# Designing a minibinder against PqqD

The target was coenzyme PQQ synthesis protein D (PqqD): MSTEFITDEVLIMQSEGFLVSDMDGEKVMLSIDNGKYYNLGRIGGRIWELASTPITVGGMVERLVEEYDIEPDACEQQVQRFLRQLADEGLVQVKKA

The starting design was a 69-residue minibinder: SKEELKKRVEEMKEALKNGEDVSFEEFEKAIEEKFGKAEYIFGNNAPKSKEEEKKFMKMILKLLLILLN

Predicted structure:
Amino acid sequence: MSTEFITDEVLIMQSEGFLVSDMDGEKVMLSIDNGKYYNLGRIGGRIWELASTPITVGGMVERLVEEYDIEPDACEQQVQRFLRQLADEGLVQVKKA
Amino acid sequence: SKEELKKRVEEMKEALKNGEDVSFEEFEKAIEEKFGKAEYIFGNNAPKSKEEEKKFMKMILKLLLILLN
């Protein structure tokens, strides 16, 4: 089983066309184009926020490690998995830096 | 229809505002008919209690009214 790895040679940023609701730091999104809604939760919502401006995976991990005091390697694994899910749904874009 | 869904969404939102119970199952059926199943991303973010269900419904219904207007 191969897993796609997002390198720091690319930037992650939010796609457009979604409605976002925030309650107590947890985010839910609605996609008009996909006809779906998504529960990102608290830390997933934070990852979404960090992509409000173009950012690398390394930048996200650095911020999350500091904010949540998580092991860096575990944090990167979770960020990589989450970003792949977001990209598959078109919620974020991956662009070369 | 869009008008029928909008009316149901408004009714559920008003019931929640008034502290009335709203069936999560009925909520899901209404939404799933239009938008499919919810996608729970980053672990399992599905609601696990009545309080989480109410929160989730309030958040989604708010967005749906914006979309349907």
């Amino acid at each position: 089983m191969s897993t796609e790895f997002i390198t720091d040679e690319v930037l992650i940023m939010q796609s457009e066309g979604f409605l976002v609701s925030d309650m107590d730091g947890e985010k839910v999104m609605l996609s008009i184009d996909n006809g779906k809604y998504y529960n990102l939760g608290r830390i997933g919502g934070r990852i979404w926020e960090l992509a409000s401006t173009p950012i690398t995976v390394g930048g996200m991990v650095e911020r999350l490690v500091e904010e949540y005091d998580i092991e860096p390697d575990a944090c990167e694994q979770q960020v990589q998995r989450f970003l792949r899910q977001l990209a598959d749904e078109g919620l974020v874009q991956v662009k070369k830096a | 229809s869009k008008e029928e869904l909008k009316k149901r969404v408004e009714e559920m939102k008003e019931a929640l505002k008034n502290g009335e119970d709203v069936s999560f199952e009925e909520f899901e059926k209404a939404i799933e008919e239009k938008f499919g199943k919810a996608e729970y991303i980053f672990g399992n973010n599905a609601p696990k209690s009545k309080e989480e269900e109410k929160k989730f419904m309030k958040m989604i219904l708010k967005l749906l009214l914006i979309l349907l207007n």

Its third helix lay across the target's strands, with binder Phe56, Met59, Ile60 and Leu63 covering a patch around target Val28, Leu30 and Tyr37. A binder loop formed backbone hydrogen bonds with target Tyr37 and Asn39 and reached target Phe82 on a helix. All structures and outcomes here were computed, so experiments might tell a different story.

Each design was made from, and compared with, the best so far, called the reference. Mutations always refer to the binder.

1. K55V with L63M was predicted to weaken binding. In the third helix, Lys55 had formed a salt bridge with target Glu26, which valine cannot do, and Leu63 had nestled among target Leu19, Val20, Ser21, Met29 and Leu30. The variant had no reliable placement, so its contacts were unknown.

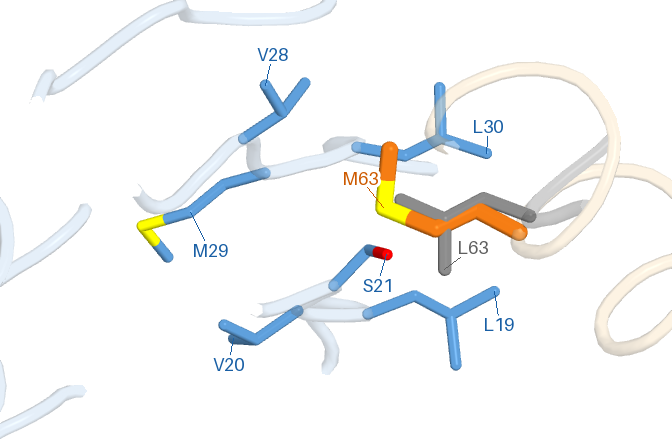
L63M near target Leu19, Val28 and Leu30, with the old side chain gray, the new one orange and target residues blue. Dashes in these pictures mark polar contacts in a single prediction; the text follows the consensus of the predictions, so the two can differ.

2. I41V and N45F, both in the loop, made a poorer predicted binder with an uncertain pose. Ile41 had touched target Tyr38, Phe82 and Gln85, while Asn45 had hydrogen-bonded to the backbone of target Asn39 and Leu40. Valine has less reach and phenylalanine lacks a polar side chain, so either could have cost contacts.

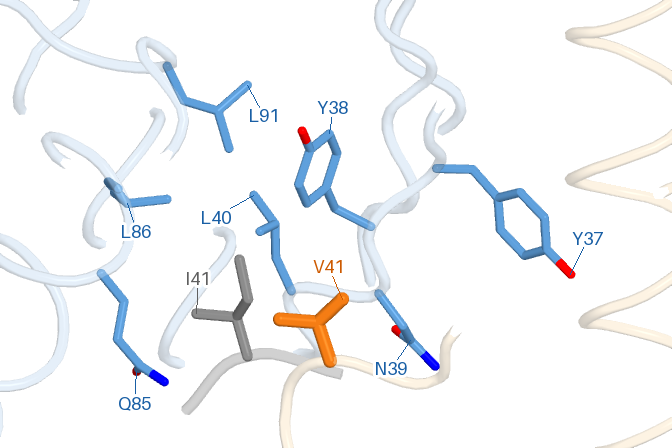
I41V, overlaid on the earlier pose, near target Tyr38, Asn39 and Gln85.

3. The design carrying A38T and L63Y was predicted to bind far worse and could not be placed reliably. Ala38, in the loop, had rested against target Tyr37. Both replacements add bulk and a hydroxyl group, perhaps too much for these close contacts.

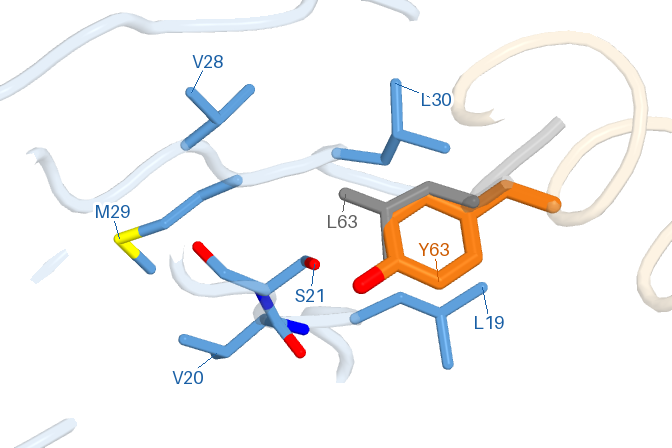
L63Y beside target Leu19, Ser21 and Leu30.

4. A38Y with L63W gave a far poorer predicted binder. Large aromatic rings replaced the alanine against target Tyr37 and the leucine against the strands. Crowding was plausible, though no dependable pose emerged to show it.

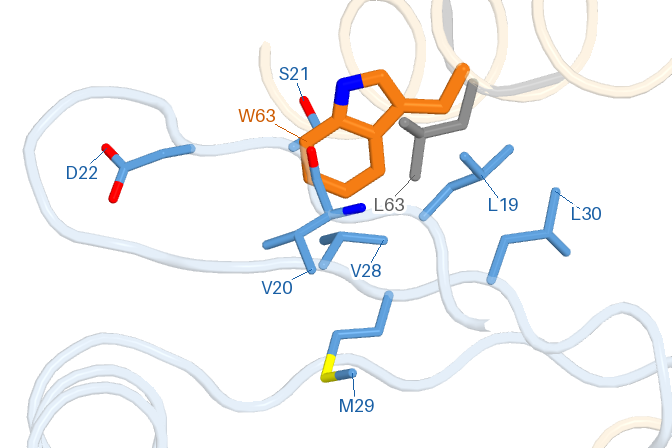
L63W, overlaid on the earlier pose, near target Leu19, Val28 and Leu30.

5. Combining F56W and K58E in the third helix was predicted to weaken binding. Phe56 had contacted target Val28, Tyr37 and Asn39, whereas Lys58 only grazed target Met23. With the pose uncertain, the larger ring and the charge reversal both remained suspects.

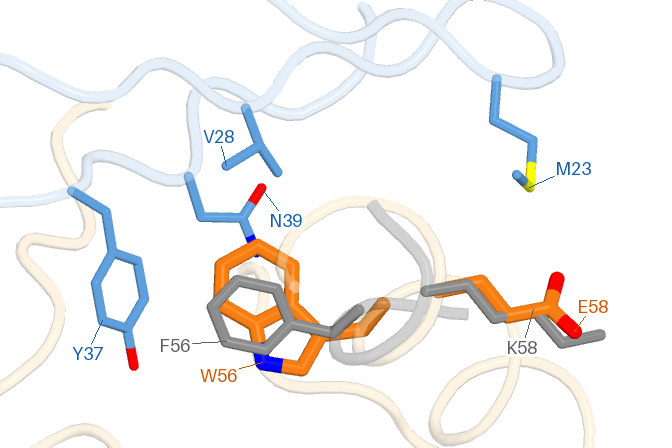
F56W and K58E with target Met23, Val28, Tyr37 and Asn39.

6. M59H with L67F was predicted to strengthen binding. Met59 had spread across target Ser21 to Met23, Lys27 and Val28. His59 covered less but hydrogen-bonded to target Ser21, as binder Lys62 now did too. Phe67 kept leucine's contact with target Ile32 but lost Leu30. The new polar bonds may have outweighed the losses, which included hydrogen bonds from binder Asn45 and Lys55. Both mutations entered the reference.

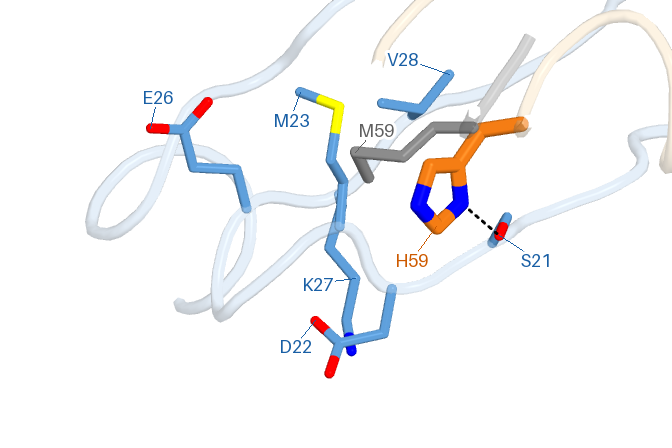
M59H beside target Ser21, Met23 and Val28.

7. F42D and H59K yielded a poorer predicted binder, with no trustworthy pose. Phe42, in the loop, had leaned on target Phe82, an unwelcoming neighbor for charged aspartate. Flexible lysine may also have been a poor substitute for histidine at target Ser21.

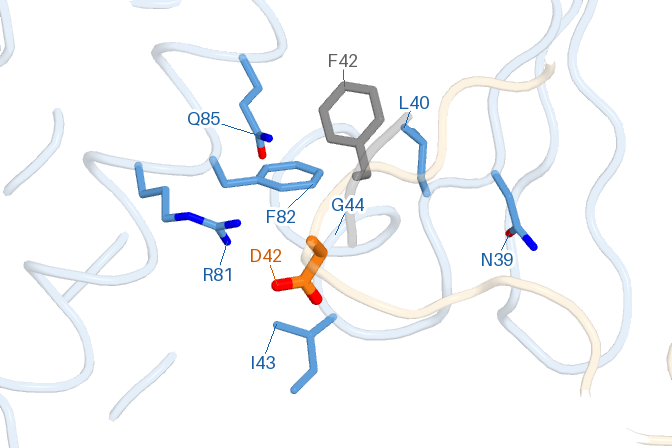
F42D near target Leu40, Phe82 and Gln85.

8. F42W with K62E left predicted binding about the same. Trp42 kept target Phe82 and added Ile43, Gly44, Ile47 and Gln78, while Glu62 lost lysine's hydrogen bond to target Ser21. Gain and loss may have canceled, or neither mattered much.

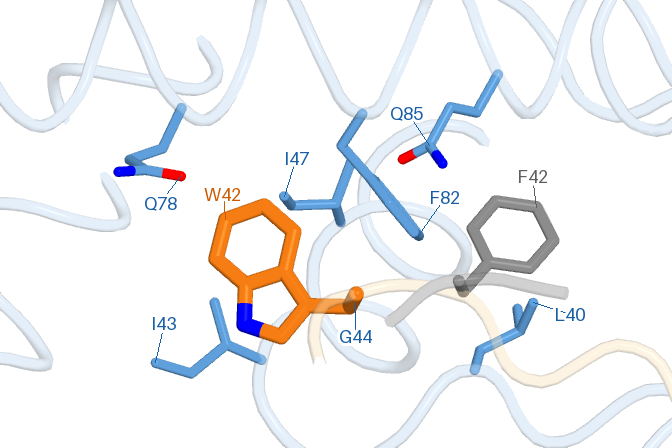
F42W among target Ile43, Ile47, Gln78 and Phe82.

9. Y40L with H59M made little difference to predicted binding. In the loop, Leu40 traded tyrosine's hydrogen bond to target Tyr37 for contacts with target Tyr38, Leu40, Phe82 and Gln85. Met59 recovered its broad footprint, but both hydrogen bonds to target Ser21 disappeared. Extra nonpolar contact may have compensated.

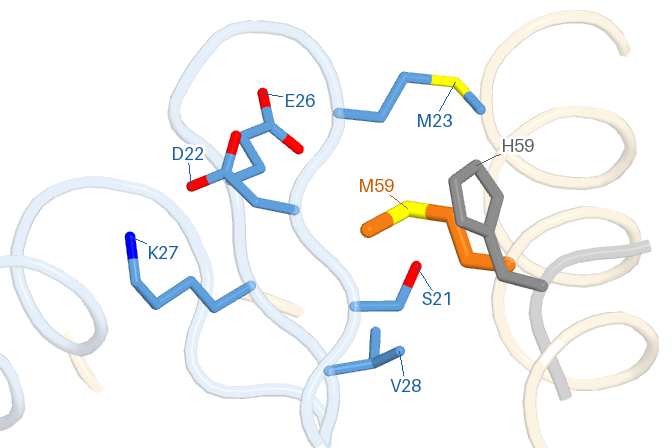
H59M next to target Ser21, Met23 and Val28.

10. The pair E28W and K62Q was predicted to bind worse. In the second helix, Trp28 settled against target Tyr37, which glutamate had only brushed. Gln62 lost the bond to target Ser21, but so had Glu62 in design 8 without a net penalty, so the contacts left the decline unexplained.

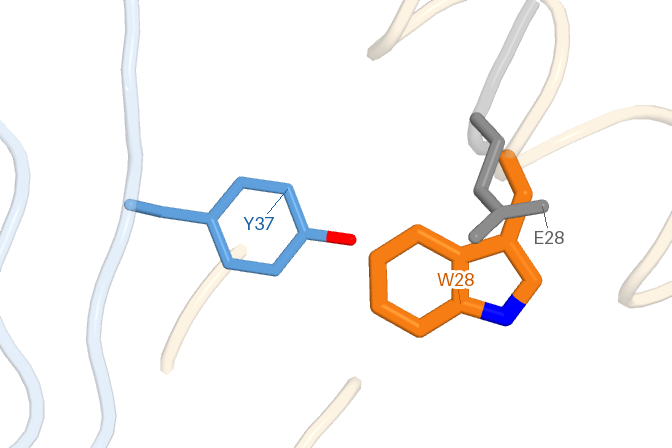
E28W beside target Tyr37.

11. F42W with L63I was predicted to weaken binding greatly, and no reliable pose emerged. Trp42 had been tolerated in design 8, which cast suspicion on Ile63 without isolating it. Isoleucine branches closer to the backbone than leucine and might fit poorly among target Leu19, Met29 and Leu30.

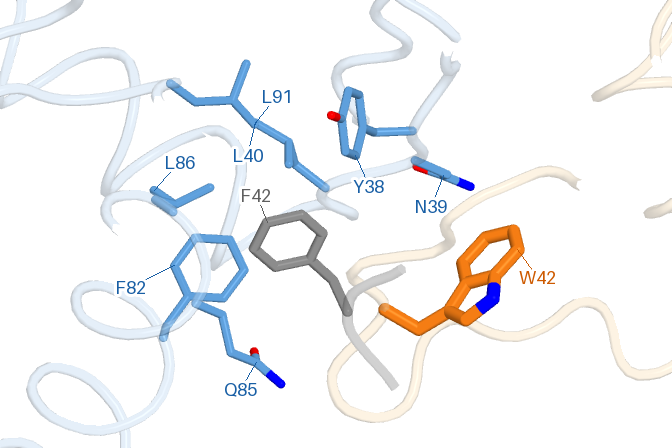
F42W near target Tyr38, Phe82 and Gln85.

12. H59R and F67L produced a far poorer predicted binder, with an unresolved pose. His59 had bonded to target Ser21, and Phe67 had touched target Ile32. Since Leu67 had served in the starting design, and Lys59 had also accompanied a decline, a long, positively charged side chain at 59 seemed the likelier problem.

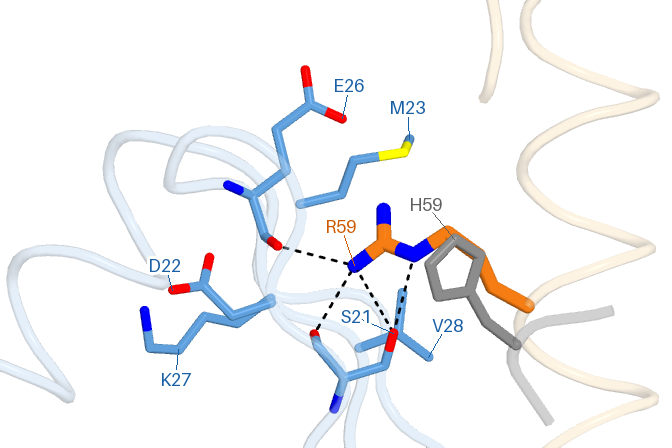
H59R near target Ser21, Met23 and Glu26.

13. With I31S and E39P, the design was predicted to bind worse. Ser31, in the second helix, retained little of isoleucine's contact with target Tyr37. Pro39, in the loop, touched that tyrosine but gave up glutamate's salt bridge to target Lys36. These losses, or proline's rigid backbone, could have been responsible.

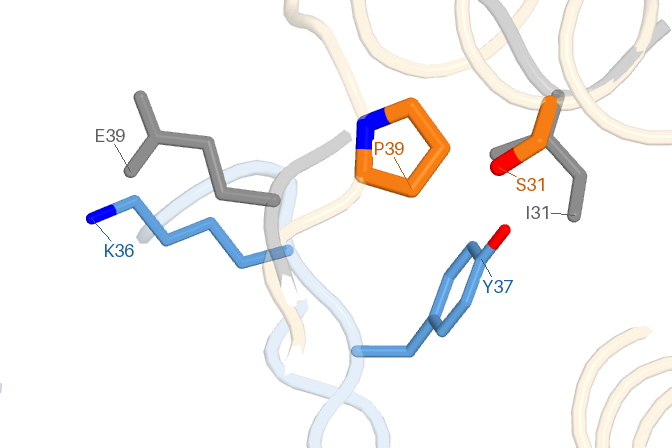
E39P and I31S with target Lys36 and Tyr37.

14. F56L with I60K was predicted to weaken binding. Both third-helix positions had touched target Val28 and Tyr37. Leu56 lost Tyr37 while gaining target Met23, and Lys60 lost Val28 while hydrogen-bonding to Tyr37 through its backbone. A smaller side chain and a charged one probably covered this hydrophobic patch less well.

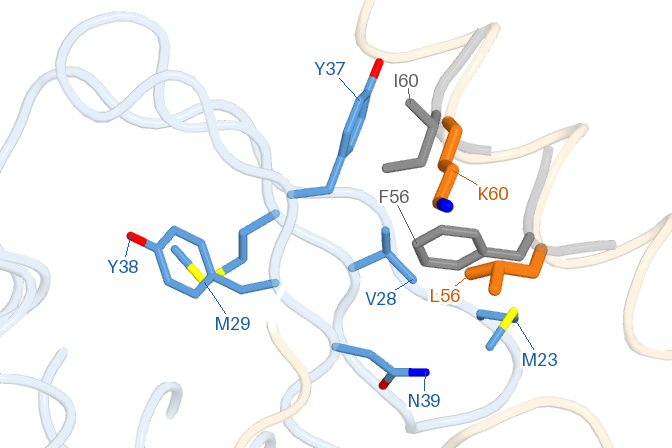
F56L and I60K around target Met23, Val28 and Tyr37.

15. K37V and F42I, both in the loop, made a far better predicted binder. Lys37 had hardly reached target Gly35, but Val37 tucked against target Leu30, Ile32, Gly35, Lys36 and Tyr37. Ile42 added target Tyr38 and Gln85 to the Phe82 contact. Binder Ala38 gained backbone hydrogen bonds with target Gly35 and Tyr37, suggesting that the branched side chains helped seat the loop along the strand. Both mutations joined the reference, their separate contributions unknown.

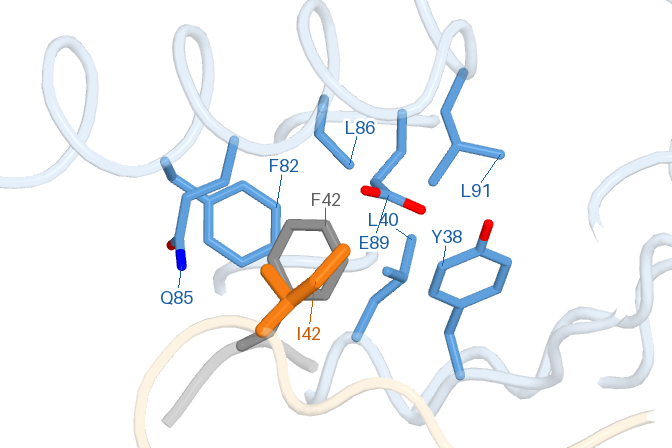
F42I among target Tyr38, Phe82 and Gln85.

16. E39R with I60M left predicted binding essentially unchanged. Arg39 touched target Tyr37 as glutamate had, and Met60 preserved isoleucine's contacts with target Val28 and Tyr37. Binder Glu39 no longer formed a salt bridge in the reference, which may explain why reversing its charge was tolerated. The reference stayed.

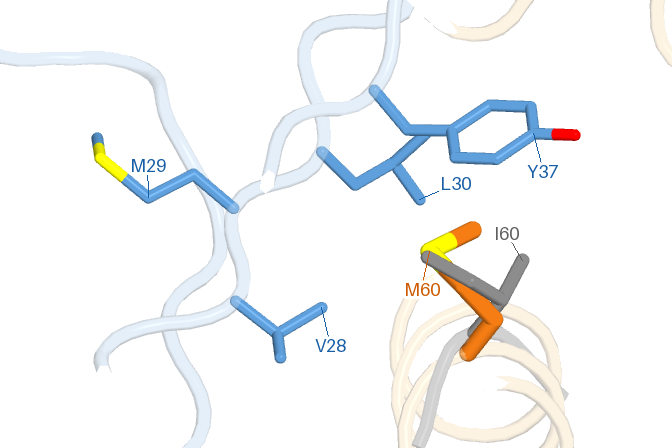
I60M beside target Val28 and Tyr37.

Design 15 was the best overall, a far better predicted binder than the start, with a confidently modeled interface. It carried K37V, F42I, M59H and L67F: SKEELKKRVEEMKEALKNGEDVSFEEFEKAIEEKFGVAEYIIGNNAPKSKEEEKKFMKHILKLLLIFLN

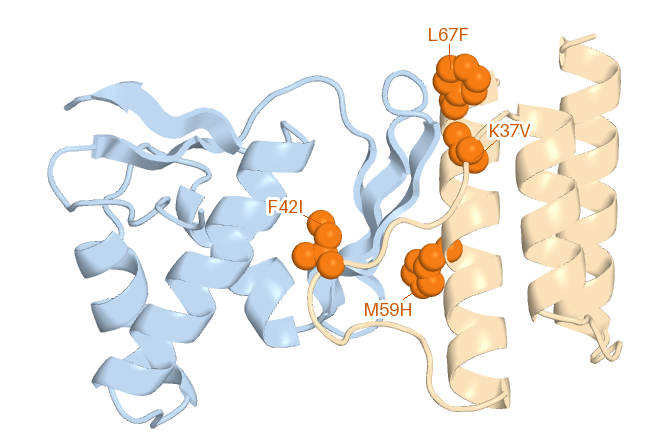
The final complex, with the target pale blue, the binder pale orange and side chains that differ from the start as orange spheres.

Because mutations came in pairs, preferences at single positions remain inferences. Against this target, the predictions favor a helix that covers the strands with hydrophobic side chains: Phe56 and Ile60 (or methionine) over target Val28 and Tyr37, Leu63 among target Leu19, Met29 and Leu30, and Phe67 against target Ile32. At binder position 59, they favor histidine bonding to target Ser21, with methionine a possible alternative.

They also favor a loop that pairs its backbone with the target strand at Gly35 and Tyr37, flanked by branched nonpolar residues: binder Val37 near target Leu30 and Ile32, and binder Ile42 against target Tyr38 and Phe82. The changes to avoid, judging by the poorer predicted binders, are replacing Leu63 or Phe56, enlarging Ala38, and placing aspartate at 42, lysine or arginine at 59, or lysine at 60.